Designing a helical minibinder against a TetR family regulator

A binder that settles on a mixed protein surface has to bury greasy side chains without stranding the charged and polar groups among them. The site considered here, on a TetR family transcriptional regulator from Actinomycetes, poses this problem: it is largely helical, with leucines, isoleucines and valines lying close to lysines, arginines and aspartates.

The target sequence is: MNAVAERAGVGKAALYRRWPSKLPMVVDIVASVAVSAAEPEDTGTLSGDLWAVLRDIRDAMAQPYVAPIVTDLVAASLRSPELAEALRREVSVPRRRHVRQLIDRAVARGDISPDVDADVVLDLLAGPHVIRFATSGGAMDDGALEALHALLLRALTA

The starting binder, 63 residues in three helices, is: KKKRSEELEEMMIILQKYLKKLIRIAIKDDDDDDNDEAWDEFLDDEEEIEEMMKLFDKLMKMQ

Predicted structure:
Amino acid sequence: MNAVAERAGVGKAALYRRWPSKLPMVVDIVASVAVSAAEPEDTGTLSGDLWAVLRDIRDAMAQPYVAPIVTDLVAASLRSPELAEALRREVSVPRRRHVRQLIDRAVARGDISPDVDADVVLDLLAGPHVIRFATSGGAMDDGALEALHALLLRALTA
Amino acid sequence: KKKRSEELEEMMIILQKYLKKLIRIAIKDDDDDDNDEAWDEFLDDEEEIEEMMKLFDKLMKMQ
């Protein structure tokens, strides 16, 4: 006798009331998990702020399931314009806000030009972690992270 | 609020596990002429659905 079959209607009905299909459900959960990963506070310097973000991304990618989730979402976005747009709206835009605030503080201090593109900065902060995991199966070690930090700081202050 | 508890961290890990499974189900096949069998199998596991929904609701309340 299958007790699961007898109960499936209650949970399934509740799920469909919340999410009409599987794609909105995935996006909503991804966005909620991403929002809960708070970034460090203002350190007072561009160097410190960049380091805090890089370290936090590296530590997040080291958590169980995060790297597989990120790589699967990247692959899926290439095949699904609907998913790509939903993730951009619900995940990428809010994350860009945090990078924008970092940039605004640095501009106010005179550390960098106000012409810097926040989307490109976000790509440079996050992208190497994803590529390293996709090609090498592991998170960036401290030496690689230090090298990335130094390159980014030099590029932004040039 | 920026502070996180150990309970929040544990909930996040469990939800990430479900999310990985769901992402694989959602993106498995672009040209599926039949019903999504993996999705139907997921929906039949009432205990997983209830646990996932409970964790998600709890996470949303803590934000």
């Amino acid at each position: 006798m299958n007790a699961v079959a007898e109960r499936a209607g209650v949970g399934k009905a509740a799920l469909y009331r919340r999410w009409p299909s599987k794609l909105p459900m995935v996006v909503d959960i991804v966005a909620s998990v991403a929002v809960s990963a708070a970034e460090p506070e203002d350190t007072g310097t561009l160097s410190g702020d960049l380091w805090a973000v890089l370290r936090d991304i590296r530590d997040a990618m080291a958590q169980p399931y995060v790297a597989p989730i990120v790589t699967d979402l990247v692959a899926a976005s290439l095949r699904s314009p609907e998913l790509a747009e939903a993730l951009r709206r619900e995940v990428s835009v809010p994350r860009r806000r945090h990078v924008r605030q970092l940039i605004d503080r640095a501009v106010a201090r005179g550390d960098i030009s106000p012409d810097v593109d926040a989307d490109v900065v976000l790509d440079l902060l996050a992208g190497p972690h994803v590529i390293r995991f996709a090609t090498s199966g592991g998170a960036m070690d401290d030496g690689a992270l230090e090298a990335l930090h130094a390159l980014l700081l030099r590029a932004l202050t040039a | 609020k920026k502070k996180r508890s150990e309970e929040l961290e544990e909930m996040m890990i469990i939800l990430q596990k479900y999310l990985k499974k769901l992402i694989r189900i959602a993106i498995k096949d672009d040209d599926d002429d039949d019903n999504d069998e993996a999705w139907d199998e997921f929906l039949d596991d009432e205990e997983e659905i209830e646990e996932m929904m409970k964790l998600f609701d709890k996470l949303m309340k803590m934000q």

Nothing here has been assayed, and all structures and effects on binding are a model's predictions. Every mutation is in the binder, and each mutant is compared with the incumbent, the best design so far, which it replaces only if it does better.

The first mutant combines Ala26→Leu in helix 1 with Trp39→Tyr in helix 2 and is predicted to strengthen binding. Alanine hardly reaches the target's Lys22 and Val26, whereas leucine packs against both. Tyrosine keeps tryptophan's contacts with target Lys22 and Met25 but gives up those with Leu15 and Tyr16, including a hydrogen bond. Filling the gap at position 26 may outweigh that loss, though the two effects cannot be separated. Both mutations are carried forward.

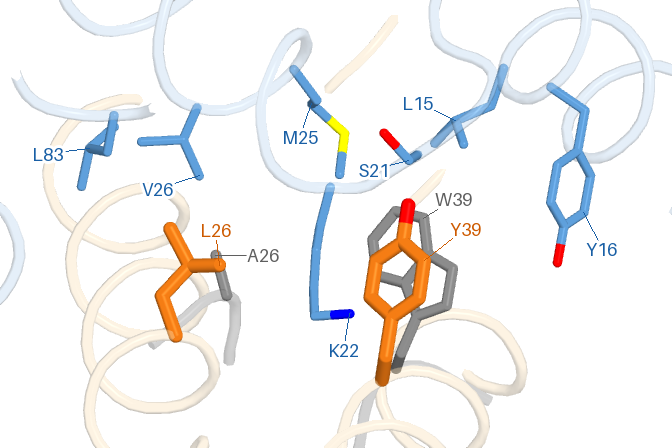
Trp39→Tyr and Ala26→Leu near target Tyr16, Lys22, Met25 and Val26, with old side chains gray, new ones orange and target residues blue. Dashes in these pictures mark polar contacts in a single prediction; the description keeps to bonds found in a majority of the models.

Ile13→Glu in helix 1, with Asp29→Pro in the following loop, is expected to reduce affinity. Isoleucine lies against the target's Pro64 and Tyr65, while glutamate keeps only Pro64, plausibly because a carboxylate is a poor cover for an aromatic ring. The new proline only grazes target Arg79, but it could also constrain the loop.

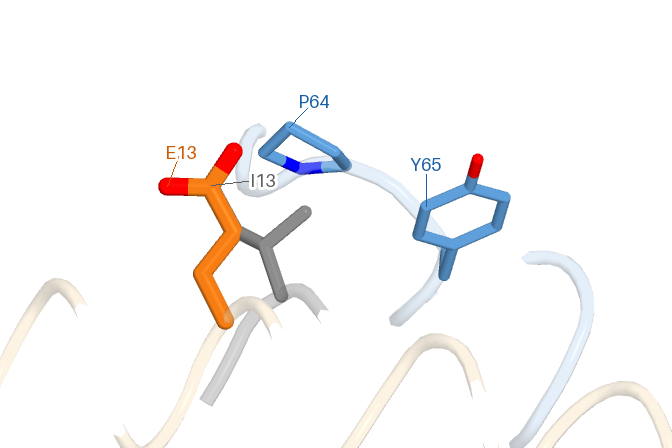
Ile13→Glu beside target Pro64 and Tyr65.

With Leu43→Tyr in helix 2 and Met53→Phe in helix 3, binding is predicted to weaken greatly. In the incumbent, Leu43 sits against target Lys12, Leu15 and Tyr16, and Met53 against target Ala14 and Leu15. The mutant has no reliable placement on the target, so it is only a guess that two rigid rings overcrowd this patch.

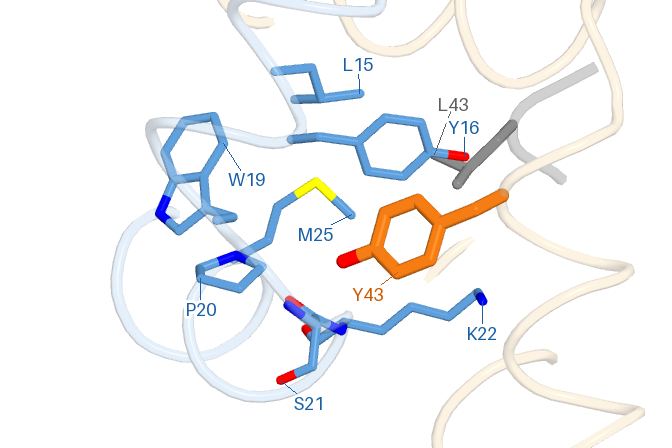
Leu43→Tyr with target Leu15, Tyr16, Trp19 and Lys22.

Lys20→Leu in helix 1 and Asn35→Asp in helix 2 are together expected to enhance affinity. Lysine only brushes the target's Tyr65, Pro68, Ile69 and Asp72, while leucine settles onto Pro68 and Ile69, a nonpolar surface that probably suits it better. Position 35 goes from a faint contact with target Lys22 to no steady one in this structure. The mutant becomes the incumbent.

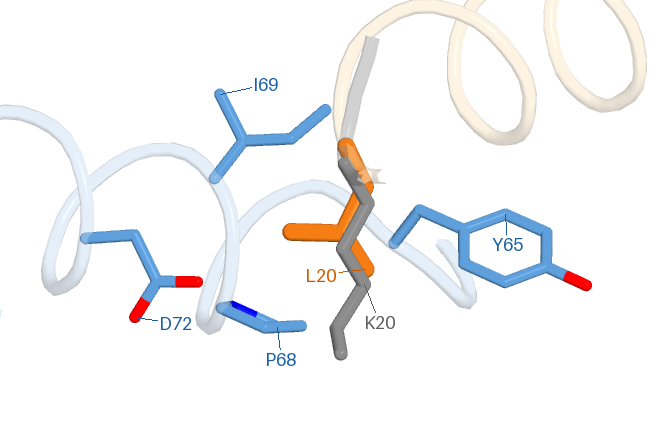
Lys20→Leu among target Tyr65, Pro68, Ile69 and Asp72.

The next mutant carries Lys1→Ser at the N terminus and Gln16→Asn in helix 1, and it is predicted to strengthen binding. Neither residue at position 1 holds a contact with the target. The shorter asparagine still packs on target Tyr65 and Ile69 but loses glutamine's hydrogen bond to target Gln63. Elsewhere, the binder's Met12 and its own Gln63 gain contacts with target Ser36, while its Leu15 leaves target Ile29. A subtle reseating may be responsible, but the contacts give no clear explanation. Both mutations are kept.

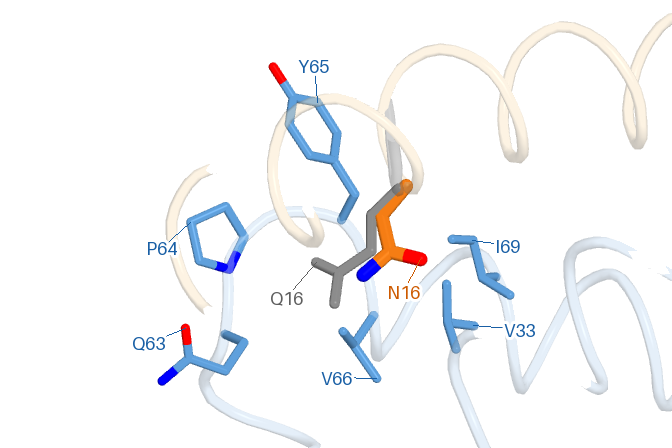
Gln16→Asn near target Gln63, Tyr65 and Ile69.

Pairing Asp29→Pro with Leu43→Ala is expected to reduce affinity. Position 29 has no steady partner before or after. Alanine at 43 retains the target's Lys12 but cannot reach its Leu15 and Tyr16, which probably leaves hydrophobic surface uncovered. New contacts with target Val26 and Arg79 elsewhere do not compensate.

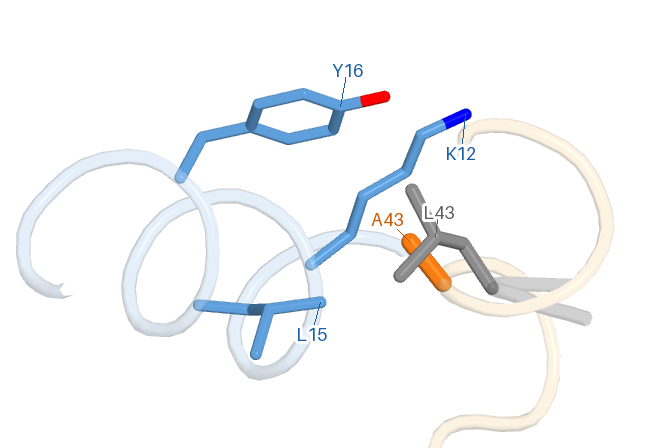
Leu43→Ala facing target Lys12, Leu15 and Tyr16.

Weaker binding is predicted for Leu43→Ala combined with Phe56→Tyr in helix 3. Alanine again keeps only target Lys12. Phenylalanine spans the target's Arg18, Trp19, Asp28, Ile29 and Ser32, and tyrosine loses Arg18 and Ser32. The added hydroxyl may shift the ring, although the alanine could account for the outcome alone.

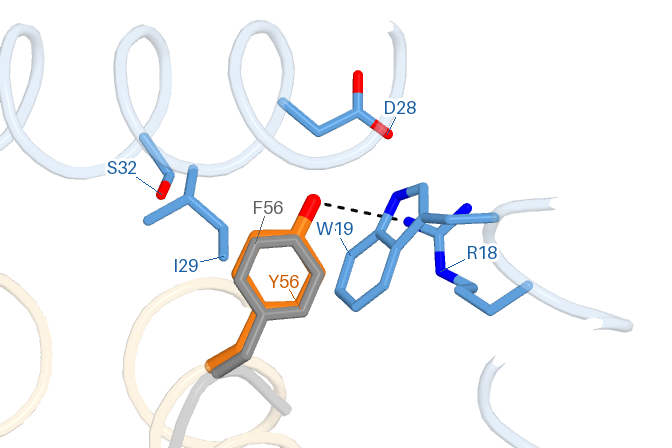
Phe56→Tyr among target Arg18, Trp19, Asp28, Ile29 and Ser32.

Glu46→Tyr and Asp57→Glu, both in helix 3, are expected to lower affinity. Glu46 hydrogen-bonds to the backbone of target Gly9, and tyrosine trades that bond for packing on target Arg7. Asp57 forms a salt bridge with target Arg18, which glutamate fails to keep despite its identical charge. One extra methylene can evidently spoil the geometry of an ion pair.

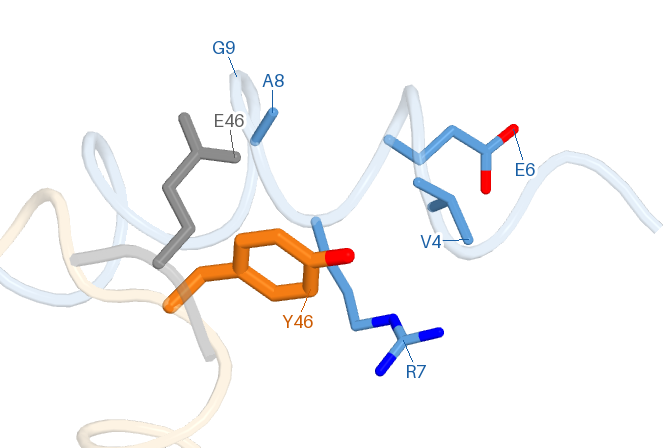
Glu46→Tyr near target Arg7, Ala8 and Gly9.

A mutant with Leu43→Ala and, in helix 3, Leu59→Trp is predicted to weaken binding. Position 43 loses target Leu15 and Tyr16 as before. Leu59 packs on target Ser32 and Val33; tryptophan keeps Val33 and hydrogen-bonds to the Ser32 backbone. Meanwhile the binder's Gln63 loses its own bond to that backbone, so the new bond looks more like an exchange than a gain.

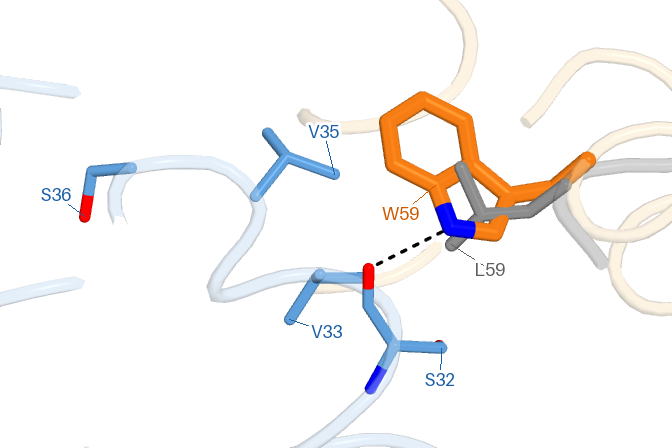
Leu59→Trp with target Ser32, Val33, Val35 and Ser36.

When Leu59→Trp is paired with Lys17→Glu in helix 1, predicted binding is essentially unchanged. Glutamate rests on target Tyr65 as lysine does. Tryptophan packs on target Ser32 and Val33 and again takes over the backbone bond from the binder's Gln63. Unless the two mutations cancel, both are tolerated, which suggests that Leu43→Ala is the costly part of the previous mutant. The incumbent stays.

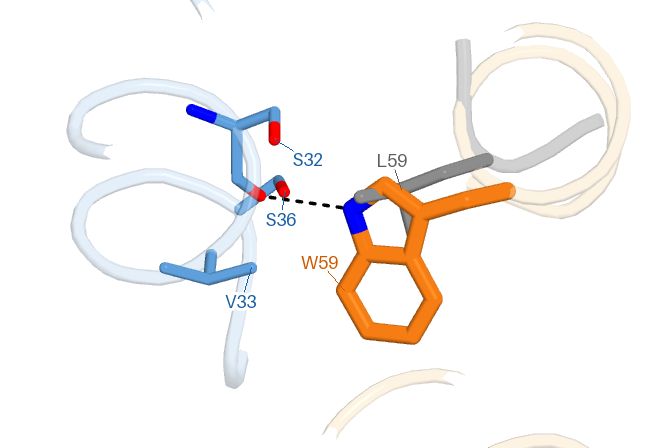
Leu59→Trp beside target Ser32, Val33 and Ser36.

For Leu19→Tyr in helix 1 with Glu47→Ser in helix 3, the expected reduction in affinity is large. Leu19 nestles among the target's Val26, Ile29, Val30 and Ile69, whereas Glu47 has no steady partner. The mutant's position on the target is uncertain, but a bulky ring with a polar tip seems a likely misfit for such an aliphatic pocket.

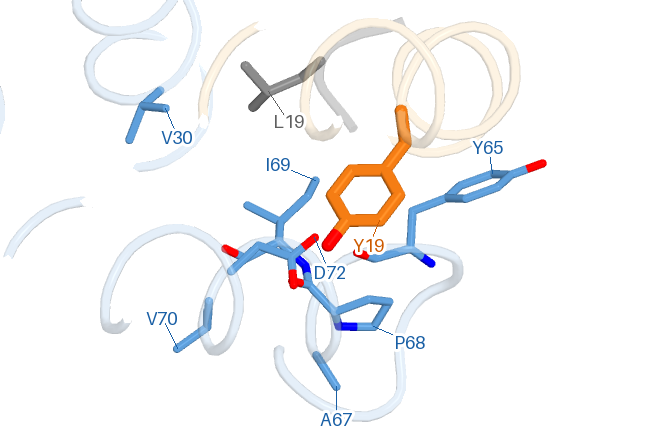
Leu19→Tyr, laid onto the earlier design's pose, near target Val30, Tyr65 and Ile69.

Two mutations in helix 1, Ile13→Val and Leu15→Ala, are predicted to weaken binding. Valine preserves isoleucine's contacts with target Pro64 and Tyr65, but alanine scarcely reaches target Val33, on which leucine packs. In helix 3, Phe56 also loses target Trp19, Asp28 and Ser32. The binder's Leu15 may therefore help to seat its neighbors as well as making a contact of its own.

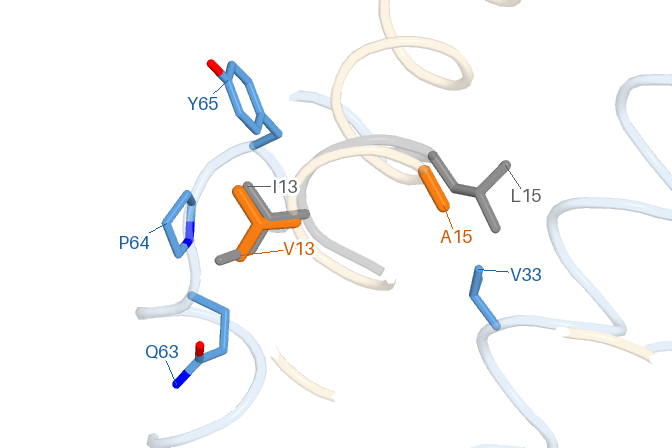
Ile13→Val and Leu15→Ala with target Val33, Pro64 and Tyr65.

Leu43→Gln together with Glu46→Lys is expected to reduce affinity sharply. Glutamine leaves the target's Lys12, Leu15 and Tyr16 and merely skims Arg7 and Ala8. Lysine cannot accept the hydrogen bond from the target's Gly9 backbone and only hovers nearby. The binder's Leu26 and Tyr39 also lose contacts, suggesting that this whole side of the interface slips.

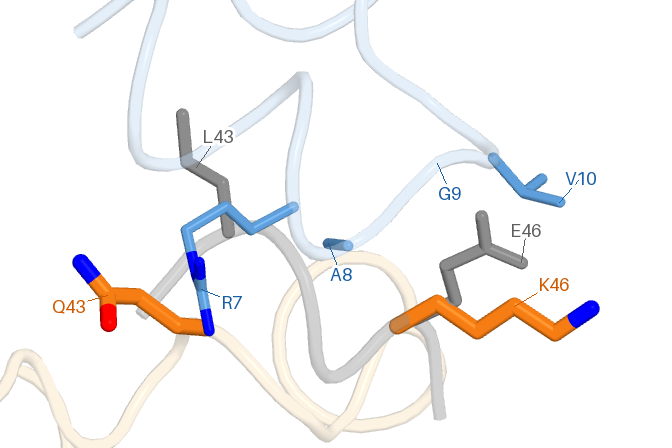
Leu43→Gln and Glu46→Lys, with the old binder laid onto the new pose, near target Arg7, Ala8, Gly9 and Val10.

Much weaker binding is predicted for Leu20→His with Met53→Gly. Histidine keeps leucine's packing on target Pro68 and Ile69 and adds a hydrogen bond to Asp72. Glycine, however, abandons the target's Ala14, Leu15 and Trp19, all covered by methionine in the incumbent. It is the likelier cause, since it both vacates a hydrophobic patch and tends to destabilize helices.

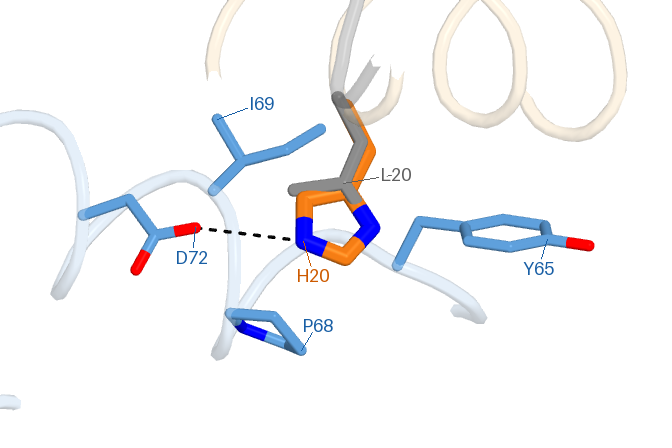
Leu20→His among target Tyr65, Pro68, Ile69 and Asp72.

Arg24→Trp in helix 1 and Glu50→Leu in helix 3 are expected to reduce affinity substantially. Arginine's salt bridge with target Asp72 becomes a neutral hydrogen bond from tryptophan. Neither glutamate nor leucine at 50 touches the target steadily. The lost charge pairing and an unpartnered greasy side chain may both matter, but the contacts do not fully explain so large an effect.

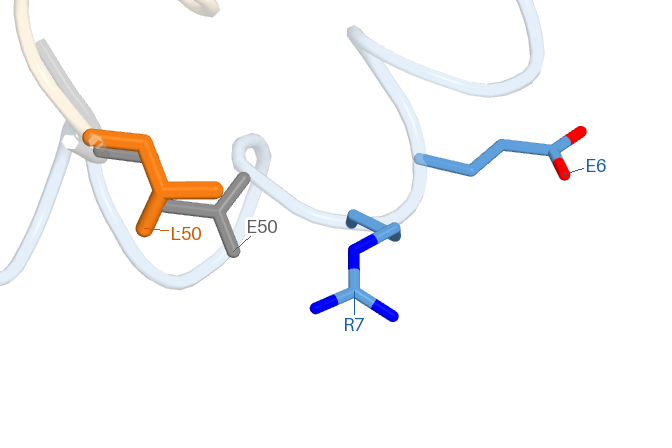
Glu50→Leu near target Glu6 and Arg7.

Introducing Lys17→Tyr and Ile23→Tyr into helix 1 is predicted to weaken binding severely. In the incumbent, Lys17 lies on target Tyr65, and Ile23 fits against target Ile69, Asp72 and Leu73. No dependable complex emerges for the mutant, so its contacts cannot be read. Tyrosine may simply be too large for the space at 23.

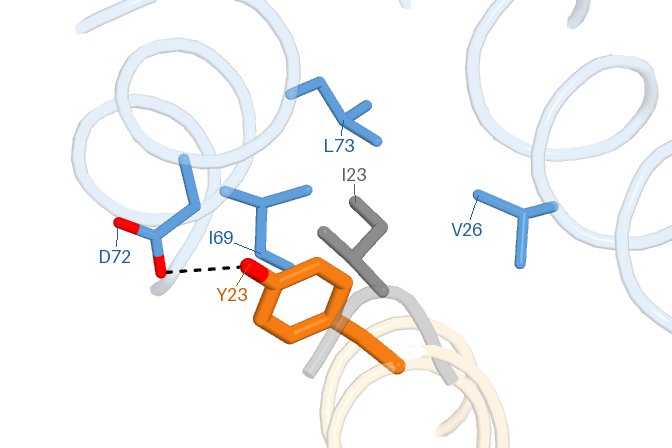
Ile23→Tyr with target Val26, Ile69, Asp72 and Leu73.

A large reduction in affinity is expected from Asp36→Arg in helix 2 with Leu59→Asn. Aspartate lies loosely by target Lys22, while arginine just grazes target Tyr16, perhaps repelled by the lysine. Asparagine forms hydrogen bonds with target Ser32 and Ser36 but gives up the packing on Val33 that both leucine and tryptophan provide. Polar bonds compete with water and may repay little of that lost burial.

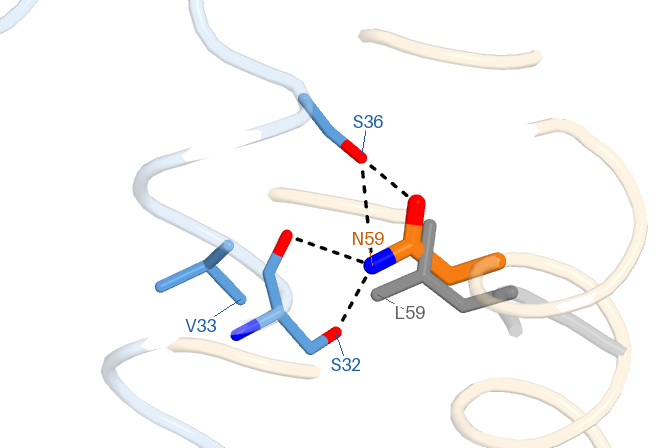
Leu59→Asn beside target Ser32, Val33 and Ser36.

Lys17→Ile with Ile23→Tyr is predicted to weaken binding greatly. The incumbent's contacts, with target Tyr65 at position 17 and target Ile69, Asp72 and Leu73 at position 23, again give way to an uncertain placement. Because position 17 appears to tolerate glutamate, suspicion falls on the tyrosine at 23 that these two mutants share, although it is never tested alone.

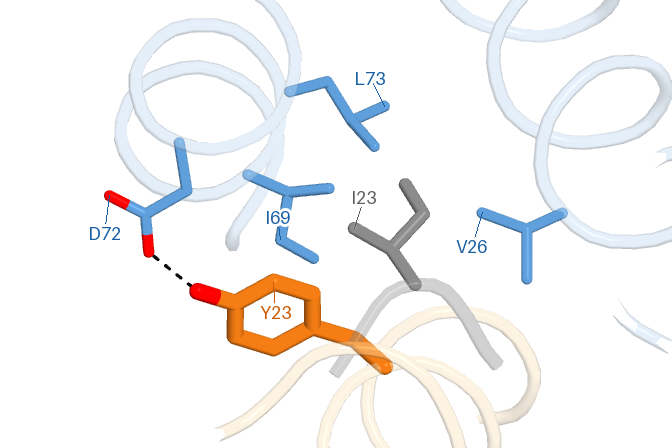
Ile23→Tyr near target Val26, Ile69, Asp72 and Leu73.

The combination of Glu46→Ile and Asp57→Tyr is expected to reduce affinity. Isoleucine loses the bond to the target's Gly9 backbone and finds no replacement, and tyrosine only brushes target Arg18 where aspartate forms a salt bridge. Both positions seem to need their polar partners. The binder's Leu22 and Ile23 gain packing on target Val26, as in several other weaker mutants, so an added contact is no guarantee of improvement.

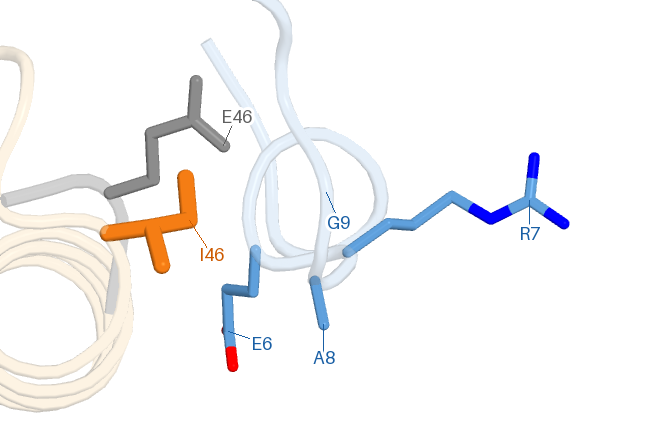
Glu46→Ile near target Glu6, Arg7, Ala8 and Gly9.

The best design overall is thus the fifth mutant, which carries Lys1→Ser, Gln16→Asn, Lys20→Leu, Ala26→Leu, Asn35→Asp and Trp39→Tyr. It is predicted to bind far more strongly than the starting design, and its interface is modelled with confidence. In this final structure, Asp35 does form a salt bridge with target Lys22, and Leu26 packs on target Lys22 and Leu83.

Its sequence is: SKKRSEELEEMMIILNKYLLKLIRILIKDDDDDDDDEAYDEFLDDEEEIEEMMKLFDKLMKMQ

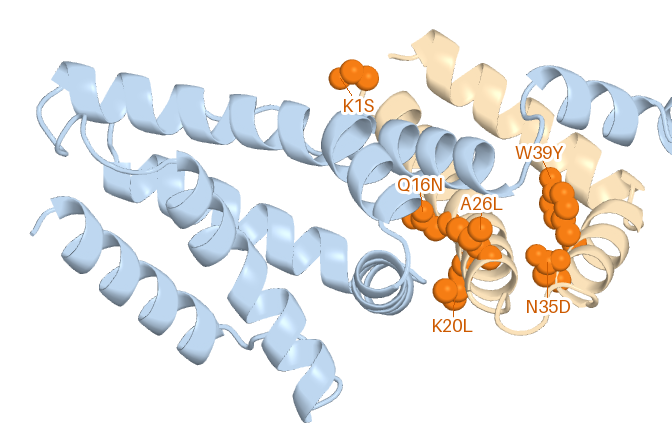
The whole final complex, with the target pale blue, the binder pale orange and side chains that differ from the start as orange spheres.

Since the mutations come in pairs, the lessons for single positions are inferences. The predictions favor an aliphatic face on the binder's helix 1: Leu19 and Ile23 against the target surface from Val26 to Val30 and Ile69 to Leu73, Leu15 on target Val33, and leucines at 20 and 26 where the starting residues make little contact. Helices 2 and 3 should supply Leu43 and Met53 around target Leu15, Phe56 by target Trp19 and Ile29, and a large nonpolar side chain at 59 over target Val33.

Around this core, the predictions favor polar groups of the right charge and length: the binder's Arg24 for target Asp72, Asp57 for target Arg18, Glu46 for the target's Gly9 backbone, and an acid near target Lys22. They disfavor aromatic rings at binder positions 19, 23, 43 and 53, truncation at 15, 43 or 53, proline at 29, and trading hydrophobic packing for hydrogen bonds.